# Antibody Fv designs against an FTP domain-containing protein

The target is an FTP domain-containing protein from a Verrucomicrobiota bacterium.

Target sequence: MFTYRVMQCLLRPLCCAALLVGAYSAQASDIRQFSLKTTENLGRELYEQTQRAATLSEPQRRAKRAAMTALPQLEKHGYRFIVLNDPERKGYLVYALATTRDPRDVVIGLHYRVSVSADGKVERVDPLARSAGVISGNGSDLPRGTNRAGFYSTCMVSTRPTETFVYLTLLHNQPCAVATSDGTIWFIEKGKITKDGKASSAR

Starting Fv, numbered sequentially along each chain: VH: QVQLVESGGGLIQPGGSLRLSCAVSGFTFKRYPMTWVRQAPGKGLEWVSVIIFDLETRYADSVVGRFTISRDNSKNTLYLQMNSLRAEDTAVYYCASSEYGPEIKGPLHYWGQGTLVTVSS VL: DIQMTQSPSTLSASVGDRVTITCRASQSVSNELAWYQQKPGKAPKLLIYDATSLQSGVPSRFSGSGSGTEFTLTISSLQPDDFATYYCQQYKLNTQFTFGQGTKVDIK

Structure prediction before any mutation:
């Protein structure tokens, strides 16, 4: 399992020292950010659509096609596509949610969110993690004597958790702790985000 | 500033039980992984256990099944319940913590003074 | 489990000497390695973290190098305060965070 360290070391080939400085500088929001309430709502909508497939309207199908064309070539393990209304403007959010063959796996990344205008034009592509990351559902990659009641990860693309963490807590019925790029620690349980304070600076 | 103070050590017979406590002050206890490290007399350091939030616990092979790490966030106190004690469990037990939030890794920035557990017939 | 092997187990040195202590991991730990100093009857003190980063308040005569499986702690000019036992520790994610067996630095 390399979720935290892989994300800190591999996403910026310039050097790991620059990545460490960036993680604690309160500078790192690489993506569109939403309010905590909007983030909770989006994460819940993502979860609900994985439980019950939605019939897409004509504009939503067009937005999905546009998003798929704008995304980098995705891995063959498959992605689940979900289209939501953009909560801030006319248009759509198209999610490419990475999956594995084991539904017990907690897939931290690499997910994408594509903002698409009402007339089907891609406005931006937001990677929701800096690298792929999976926490194995069966624990086979963990040392003997490990007991797990939830999961934890960094979120180095933003200063607030992405909606994908909200979605994962609902999908797996497990709480999580998330450390965002500004050093803030967030606790998420049953789709609700709580700000739990800041981590100490790593100076 | 930051203080870690262990207590609960003492002399116990093989097969007995003890509970160690570590009182913590000077930082937000519930956010940080807490670790037990032990050192047998005249020997090196041995990692024993870690607790990460209330989400994960992890144990060395030498203690798994016998020791239980826990925390009480309302009292800023870390515990180590030690059951089925053996002579080889004789050591000074340290609690320790890093400065980082949900990371479970070393480095261990803060250490207590240690509490001695002696398991002898 | 990742085994950490330090060498030498003991060394004798004089004030002013350059001292080098090596730590070898049985499998790669990337840069996830720390060095500690411990004096008799005291808790360990962190010196170096993430293989090469000097902890705040530690004298600049201490330095760390290496990555992967082989790591070195160097004291460029040994001082009287430096006679102690030194430990490496790996903290690779999803492992047991094992220590090396220690290296005692004695006065010659």
């Amino acid at each position: 399992m390399f979720t935290y360290r892989v994300m800190q070391c591999l996403l910026r080939p310039l050097c790991c020292a620059a990545l460490l400085v960036g993680a604690y500088s309160a500078q790192a929001s690489d993506i569109r950010q939403f309010s905590l309430k909007t983030t909770e709502n989006l994460g819940r909508e993502l979860y609900e659509q994985t439980q019950r497939a939605a019939t897409l309207s004509e504009p939503q199908r067009r937005a999905k096609r546009a998003a798929m064309t704008a995304l980098p070539q995705l891995e063959k393990h498959g992605y689940r596509f979900i289209v939501l209304n953009d909560p801030e403007r006319k248009g759509y959010l198209v999610y490419a949610l990475a999956t594995t063959r084991d539904p017990r796996d907690v897939v931290i990344g690499l997910h994408y969110r594509v903002s698409v205008s009402a007339d089907g034009k891609v406005e931006r592509v937001d990677p929701l993690a800096r690298s792929a990351g999976v926490i194995s559902g069966n624990g086979s990659d963990l040392p003997r004597g490990t007991n797990r009641a939830g999961f934890y990860s960094t979120c180095m693309v933003s200063t607030r958790p992405t909606e994908t963490f909200v979605y994962l807590t609902l999908l797996h019925n497990q709480p999580c702790a998330v450390a965002t790029s500004d050093g803030t620690i967030w606790f998420i349980e049953k789709g609700k985000i709580t700000k739990d304070g800041k981590a100490s600076s790593a100076r | 500033q930051v203080q870690l103070v262990e207590s609960g050590g003492g002399l116990i017979q093989p097969g007995g039980s003890l509970r160690l406590s570590c009182a913590v002050s000077g930082f937000t206890f519930k956010r940080y992984p807490m670790t037990w490290v032990r050192q047998a007399p005249g020997k090196g350091l041995e990692w024993v256990s870690v607790i990460i939030f209330d989400l994960e616990t992890r144990y060395a092979d030498s203690v798994v099944g016998r020791f239980t790490i826990s925390r009480d966030n309302s009292k800023n106190t870390l515990y180590l319940q030690m059951n089925s004690l053996r002579a080889e469990d004789t050591a000074v037990y340290y609690c320790a913590s890093s400065e980082y939030g949900p990371e479970i890794k070393g480095p261990l920035h803060y250490w207590g003074q240690g509490t001695l557990v002696t398991v002898s017939s | 489990d990742i085994q950490m092997t330090q060498s030498p187990s003991t060394l004798s040195a004089s004030v002013g000497d350059r001292v080098t202590i090596t730590c070898r991991a049985s499998q790669s730990v990337s840069n996830e390695l720390a060095w500690y100093q411990q004096k008799p009857g005291k808790a360990p003190k962190l010196l170096i973290y993430d293989a090469t980063s000097l902890q705040s308040g530690v004298p600049s005569r201490f330095s760390g190098s290496g990555s992967g499986t082989e790591f070195t702690l160097t004291i460029s000019s040994l001082q009287p305060d430096d006679f102690a036992t030194y430990y490496c520790q790996q903290y690779k994610l999803n492992t047991q965070f094992t220590f090396g067996q220690g290296t005692k630095v004695d006065i010659k």

Every structure and binding outcome here is computed, not measured.

## CDR-H3 and neighboring loops

The first candidate makes heavy-chain Y100→L, G101→D and I104→F. Y100 rests against target A202, G101 grazes I185 and A199, and I104 lies on Y152. For this binder, association with the target is predicted to be favored over the starting design, so it becomes the incumbent. The pose shifts: L100 meets target I185, F104 spans Y152, A177 and I185, and D101 finds no steady partner. Heavy-chain Y59 gains a backbone hydrogen bond to target G145, while heavy-chain L55 and P102 lose some packing. Better coverage of a hydrophobic patch may explain the gain, though no change is isolated.

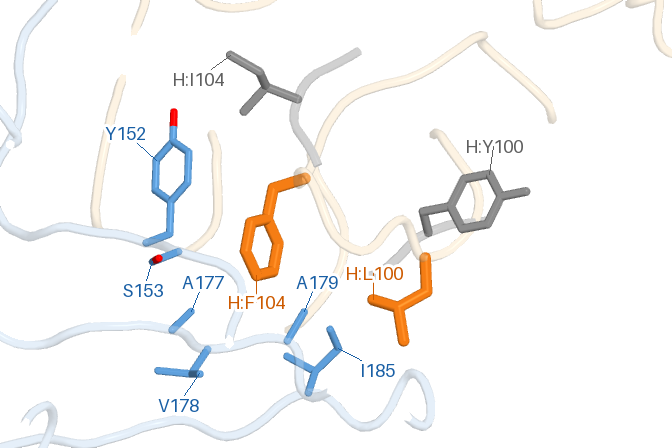
Heavy-chain I104→F and Y100→L near target Y152, A177 and I185, with old side chains gray, new ones orange and target residues blue. Here and below, any dashes link polar atoms that lie close in one sampled model; only those that persist from model to model count as bonds in the text.

Next come heavy-chain R31→K, F53→L, E56→I and P102→T. R31 contacts target D196, F53 covers A177 and I185, and P102 brushes T154 and A179. E56 touches target T146, forms a salt bridge with R148 and hydrogen-bonds to Y152. With these changes, predicted affinity falls sharply, and the incumbent stays. No reliable pose emerges. Isoleucine cannot supply glutamate's polar bonds, which is one plausible cause.

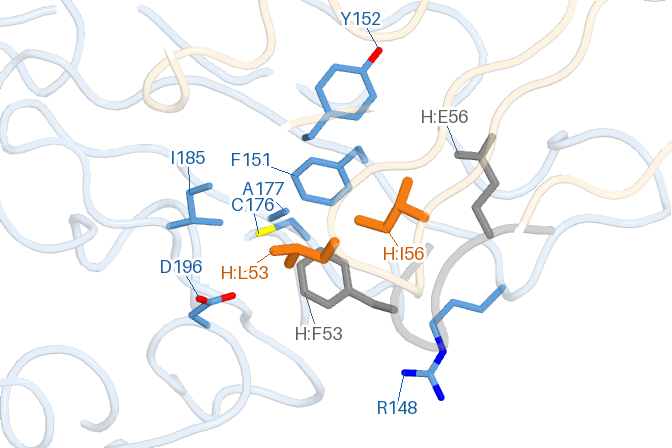
Heavy-chain E56→I and F53→L near target R148, Y152, A177 and I185.

Heavy-chain H109→A replaces a residue with no lasting target contact. If we introduce it, we expect about the same binding, and the incumbent keeps H109. Alanine makes no steady contact either, which probably explains the indifference.

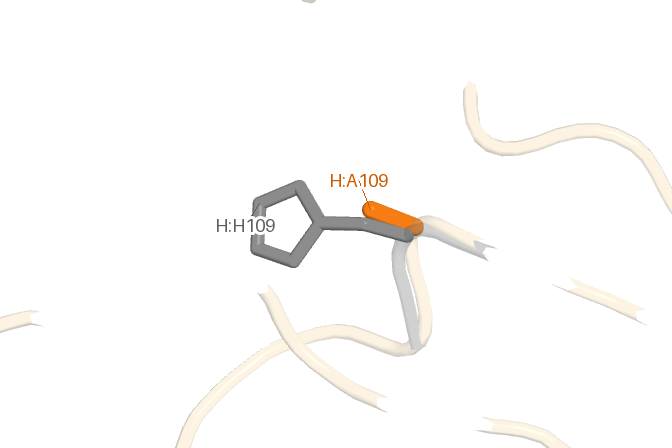
Heavy-chain H109→A, with no target residue close enough to draw.

## CDR-H2 and the target segment from P143 to Y152

The next candidate combines heavy-chain L55→V, R58→K and Y59→L. L55 forms a backbone hydrogen bond with target A149 and nestles against G150, P175 and C176. R58 leans on target P143, and Y59 bonds to the G145 backbone. Modelled binding comes out far weaker than for the incumbent, which stands. The binder cannot be placed with confidence. Valine, shorter and branched close to the backbone, may fit leucine's site poorly, but the other changes could also contribute.

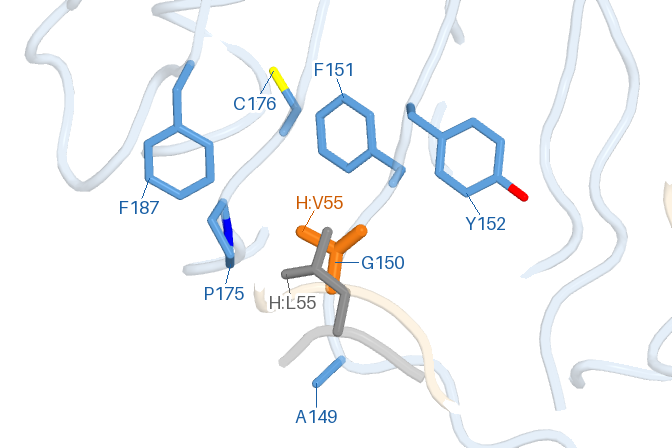
Heavy-chain L55→V near target A149, G150, P175 and C176.

Heavy-chain L55→P alters only that leucine, with its bond to target A149 and its packing on G150, P175 and C176. This binder is predicted to underperform the incumbent by a wide margin and is dropped. Its pose is uncertain. Proline lacks both an amide hydrogen and leucine's reach, so the site may depend on backbone pairing, side-chain fit or both.

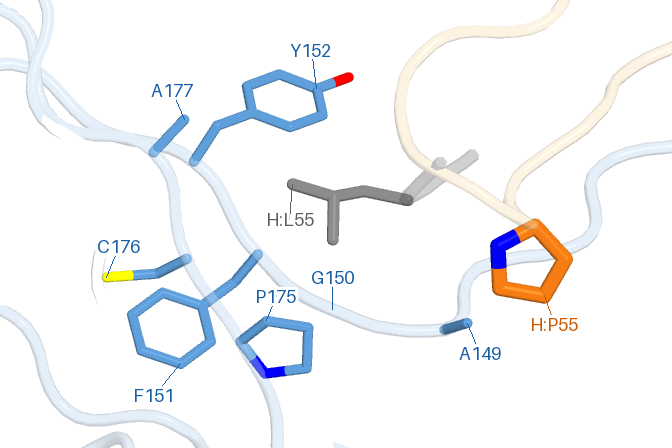
Heavy-chain L55→P near target A149, G150 and P175.

Another candidate joins heavy-chain I52→T, L55→F and R58→P with light-chain N94→R. The original residues lie against target Y152, the G150 site, P143 and L142, respectively. Its computed association is strongly disfavored relative to the incumbent, and nothing carries forward. No dependable pose is found. Phenylalanine might crowd the leucine site and proline might distort the paired backbone, but their effects cannot be separated.

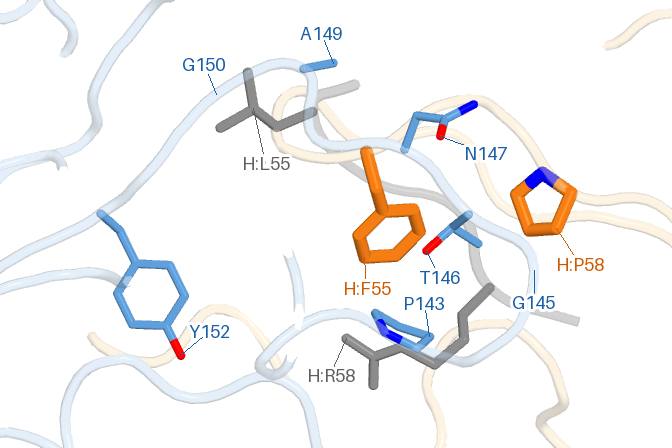
Heavy-chain L55→F and R58→P near target P143, N147, A149 and G150.

Heavy-chain F53→V, D54→T, L55→W and T57→H rework the middle of CDR-H2. F53 covers target A177 and I185, D54 skims A149, L55 sits by G150, and T57 hydrogen-bonds to N147, including backbone to backbone. Here affinity will probably decrease steeply, leaving the incumbent in place. The model gives no trustworthy arrangement. Shrinking one hydrophobic side chain while enlarging another may spoil the loop's fit.

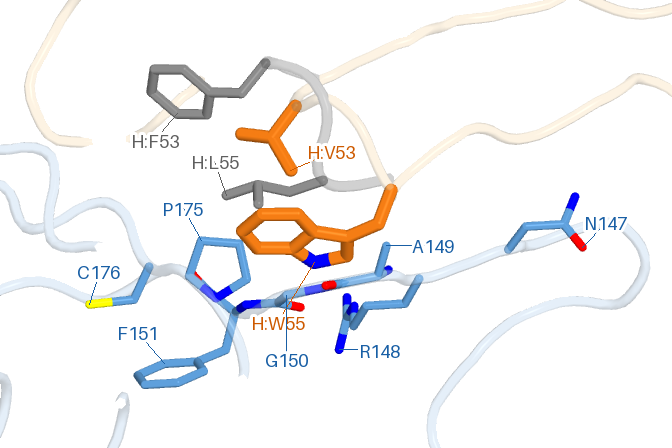
Heavy-chain L55→W and F53→V near target A149, G150, P175 and C176.

The following candidate has heavy-chain I52→F, L55→M and R58→P, plus light-chain T95→D. I52 contacts target Y152 and L55 occupies the G150 site, while R58 rests on P143 and T95 only grazes it. If we introduce these, the prediction is much looser binding, so the incumbent remains. The pose is unresolved. Methionine is a mild substitute for leucine, but the accompanying changes prevent a verdict on it.

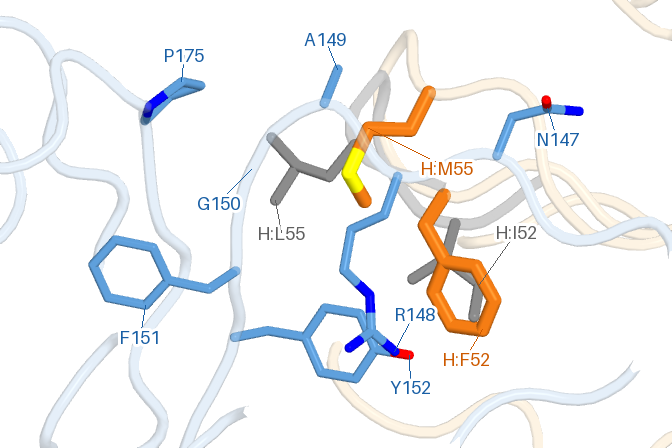
Heavy-chain L55→M and I52→F near target A149, G150, Y152 and P175.

Heavy-chain R31→F, F53→W, T57→L and P102→D leave L55 alone. R31 touches target D196, F53 lies on A177 and I185, T57 bonds to N147, and P102 skims T154 and A179. With this set, predicted binding comes out much weaker than for the incumbent, which is retained. No convincing complex forms in the model, so keeping L55 appears insufficient. Losing the charge near target D196 or the hydroxyl near N147 could matter.

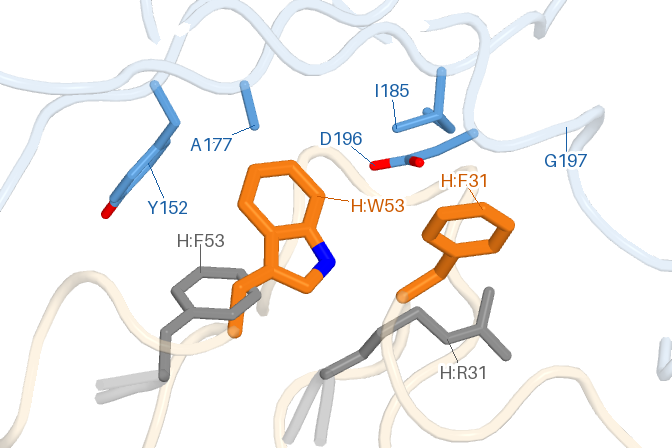
Heavy-chain R31→F and F53→W near target A177, I185 and D196.

Next are heavy-chain D54→M, L55→D and T57→Q with light-chain N94→Y. D54 and L55 adjoin target A149, T57 bonds to N147, and N94 contacts L142. This binder is expected to fall far short of the incumbent and is set aside. Its placement is unreliable. Putting aspartate in leucine's largely nonpolar site would likely be costly, though it is not tested alone.

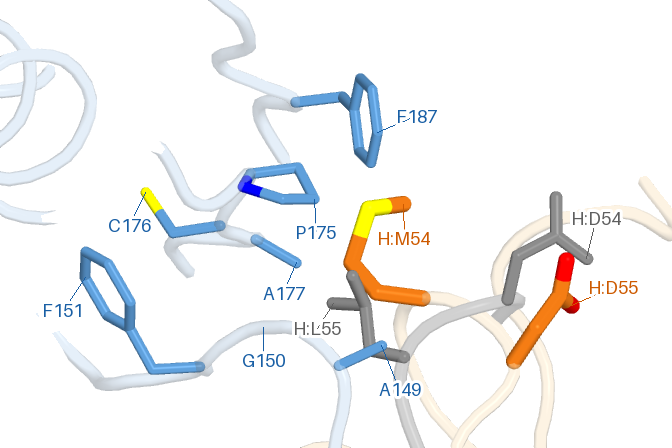
Heavy-chain L55→D and D54→M near target A149, P175, C176 and F187.

Heavy-chain I52→M, L55→Y, L100→M and P102→D span CDR-H2 and CDR-H3. I52 meets target Y152, L55 the G150 site and L100 I185, while P102 lightly touches T154 and A179. Predicted association is heavily disfavored relative to the incumbent, which holds. Without a credible pose the cause stays open, although the result fits a site that prefers leucine's shape at heavy-chain 55.

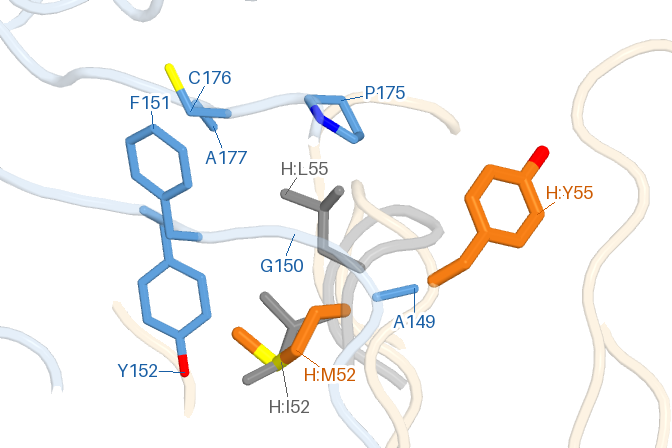
Heavy-chain L55→Y and I52→M near target G150, Y152, P175 and C176.

## CDR-H1 and the surface around target I185 and D196

Heavy-chain F29→Y adds a hydroxyl to a residue with no steady target contact. In the event of this change, affinity will probably increase, and the candidate becomes the incumbent. Y29 packs against target I185, G197 and A199, and heavy-chain L55 regains contact with target F187. The more polar ring may favor a position facing the target, although no new hydrogen bond accounts for this.

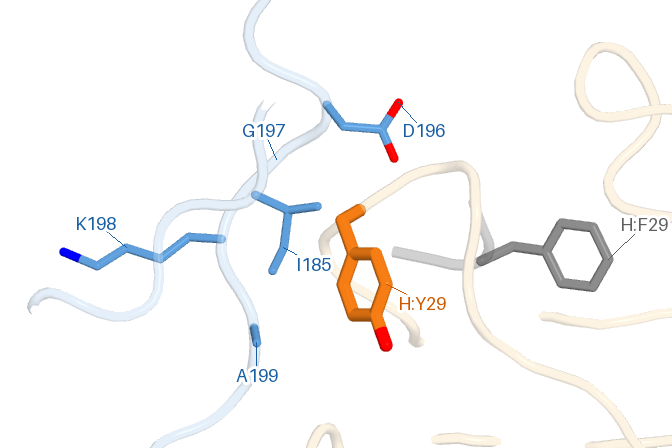
Heavy-chain F29→Y near target I185, G197 and A199.

Heavy-chain F53→G removes a ring that now touches target Y152, A177 and I185. If we introduce it, we expect looser binding, so F53 stays. Glycine holds no steady contact, and the pose shifts. Heavy-chain L55 leaves target F187 for Y152, heavy-chain Y29 loses target G197, and heavy-chain R58 nears the like-charged target R148. The ring probably both fills the hydrophobic patch and positions its neighbors.

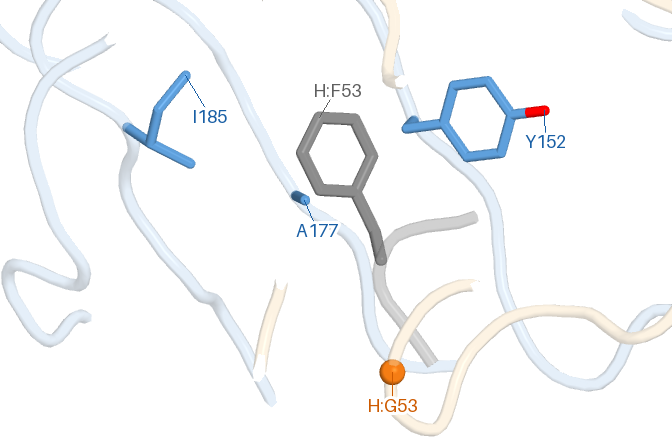
Heavy-chain F53→G near target Y152, A177 and I185.

Heavy-chain Y32→P, P33→N, E103→P and H109→Q all replace residues without stable target contacts. With them, modelled binding comes out stronger than for the incumbent, and all are adopted. Only P103 gains a direct contact, on target I185. Heavy-chain P102 settles on target T154 and light-chain N94 hydrogen-bonds to target D141, while heavy-chain Y59 loses its bond to target G145. Added packing and reshaped loops are plausible reasons, but credit belongs to the group.

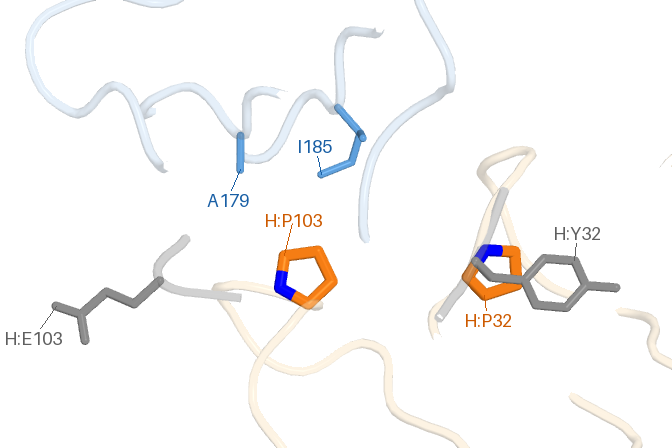
Heavy-chain E103→P and Y32→P near target A179 and I185.

A further candidate makes heavy-chain R31→S, R58→G and D101→N with light-chain N94→D. R31 rests on target F187 and forms a salt bridge with D196, R58 packs against P143 and T146, and D101 grazes S201. N94 contacts target D141 and L142. This binder is predicted to underperform the incumbent and is not kept. S31 retains target F187 and a backbone bond to D196 but loses the salt bridge. G58 and N101 make only glancing contacts, and D94 bonds to target Y152 instead. The lost charge pairing and packing seem to outweigh a new salt bridge from heavy-chain D61 to target R144.

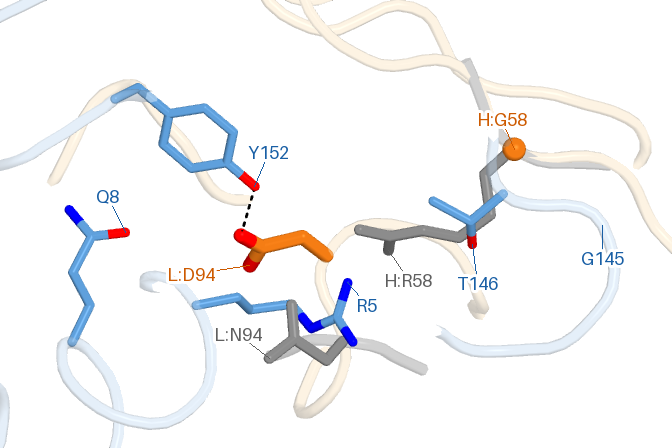
Light-chain N94→D and heavy-chain R58→G near target G145, T146 and Y152.

Heavy-chain R31→P, F53→L and Y59→F are tried together. R31 engages target D196 and F187, F53 covers Y152, A177 and I185, and Y59 skims R144, G145 and N147. Computed association is disfavored relative to the incumbent, which stays. P31 has no steady contact, L53 misses target I185, and F59 behaves like the tyrosine. Heavy-chain T28 loses its hydrogen bonds to target K198, and heavy-chain Y29 slips off target I185. A disturbed CDR-H1 and reduced hydrophobic coverage likely contribute, despite heavy-chain K30 gaining a salt bridge to target D196.

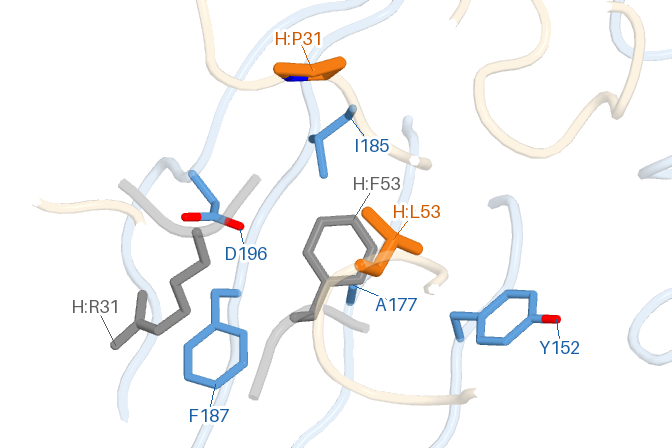
Heavy-chain F53→L and R31→P near target Y152, I185, F187 and D196.

## The interface as a whole

The best design carries heavy-chain F29→Y, Y32→P, P33→N, Y100→L, G101→D, E103→P, I104→F and H109→Q. It is predicted to bind far better than the starting Fv, with a confidently modelled interface.

Its sequence: VH: QVQLVESGGGLIQPGGSLRLSCAVSGFTYKRPNMTWVRQAPGKGLEWVSVIIFDLETRYADSVVGRFTISRDNSKNTLYLQMNSLRAEDTAVYYCASSELDPPFKGPLQYWGQGTLVTVSS VL: DIQMTQSPSTLSASVGDRVTITCRASQSVSNELAWYQQKPGKAPKLLIYDATSLQSGVPSRFSGSGSGTEFTLTISSLQPDDFATYYCQQYKLNTQFTFGQGTKVDIK

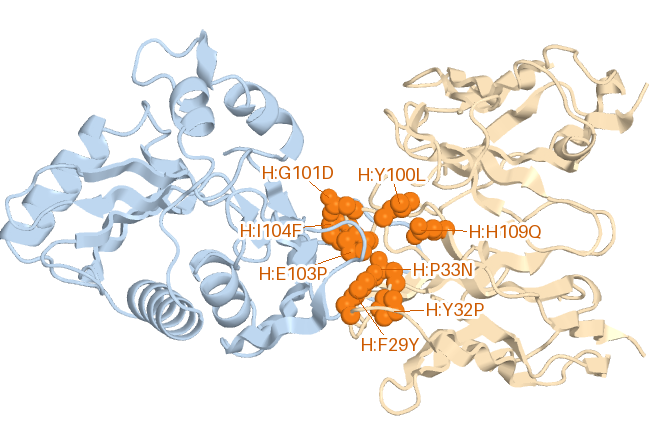
The final complex, with the target pale blue, the binder pale orange and side chains that differ from the start as orange spheres.

The predictions favor aromatic and other nonpolar side chains over target Y152, T154, A177 and I185, supplied by heavy-chain Y29, I52, F53, P102, P103 and F104. Single changes support tyrosine at heavy-chain 29 and keeping the ring at 53.

They also favor the original CDR-H2. Heavy-chain L55 pairs its backbone with target A149 and G150 and packs against P175, C176 and F187. Beside it, acidic E56 meets target R148, T57 hydrogen-bonds to target N147, and R58 rests on target P143. In CDR-H1, the favored arrangement has basic R31 facing target D196, with K30 and T28 bonding to the target backbone at D196 and K198. Light-chain N94 adds a neutral polar contact to target D141.

On these predictions, avoid proline at heavy-chain 55, glycine at 53, and combinations that strip the charge from 31 or rebuild several CDR-H2 positions at once. Every candidate replacing L55 fares much worse in the model, though only proline is tested alone. The predicted gains come from CDR-H1 and CDR-H3, often at residues that previously made little target contact.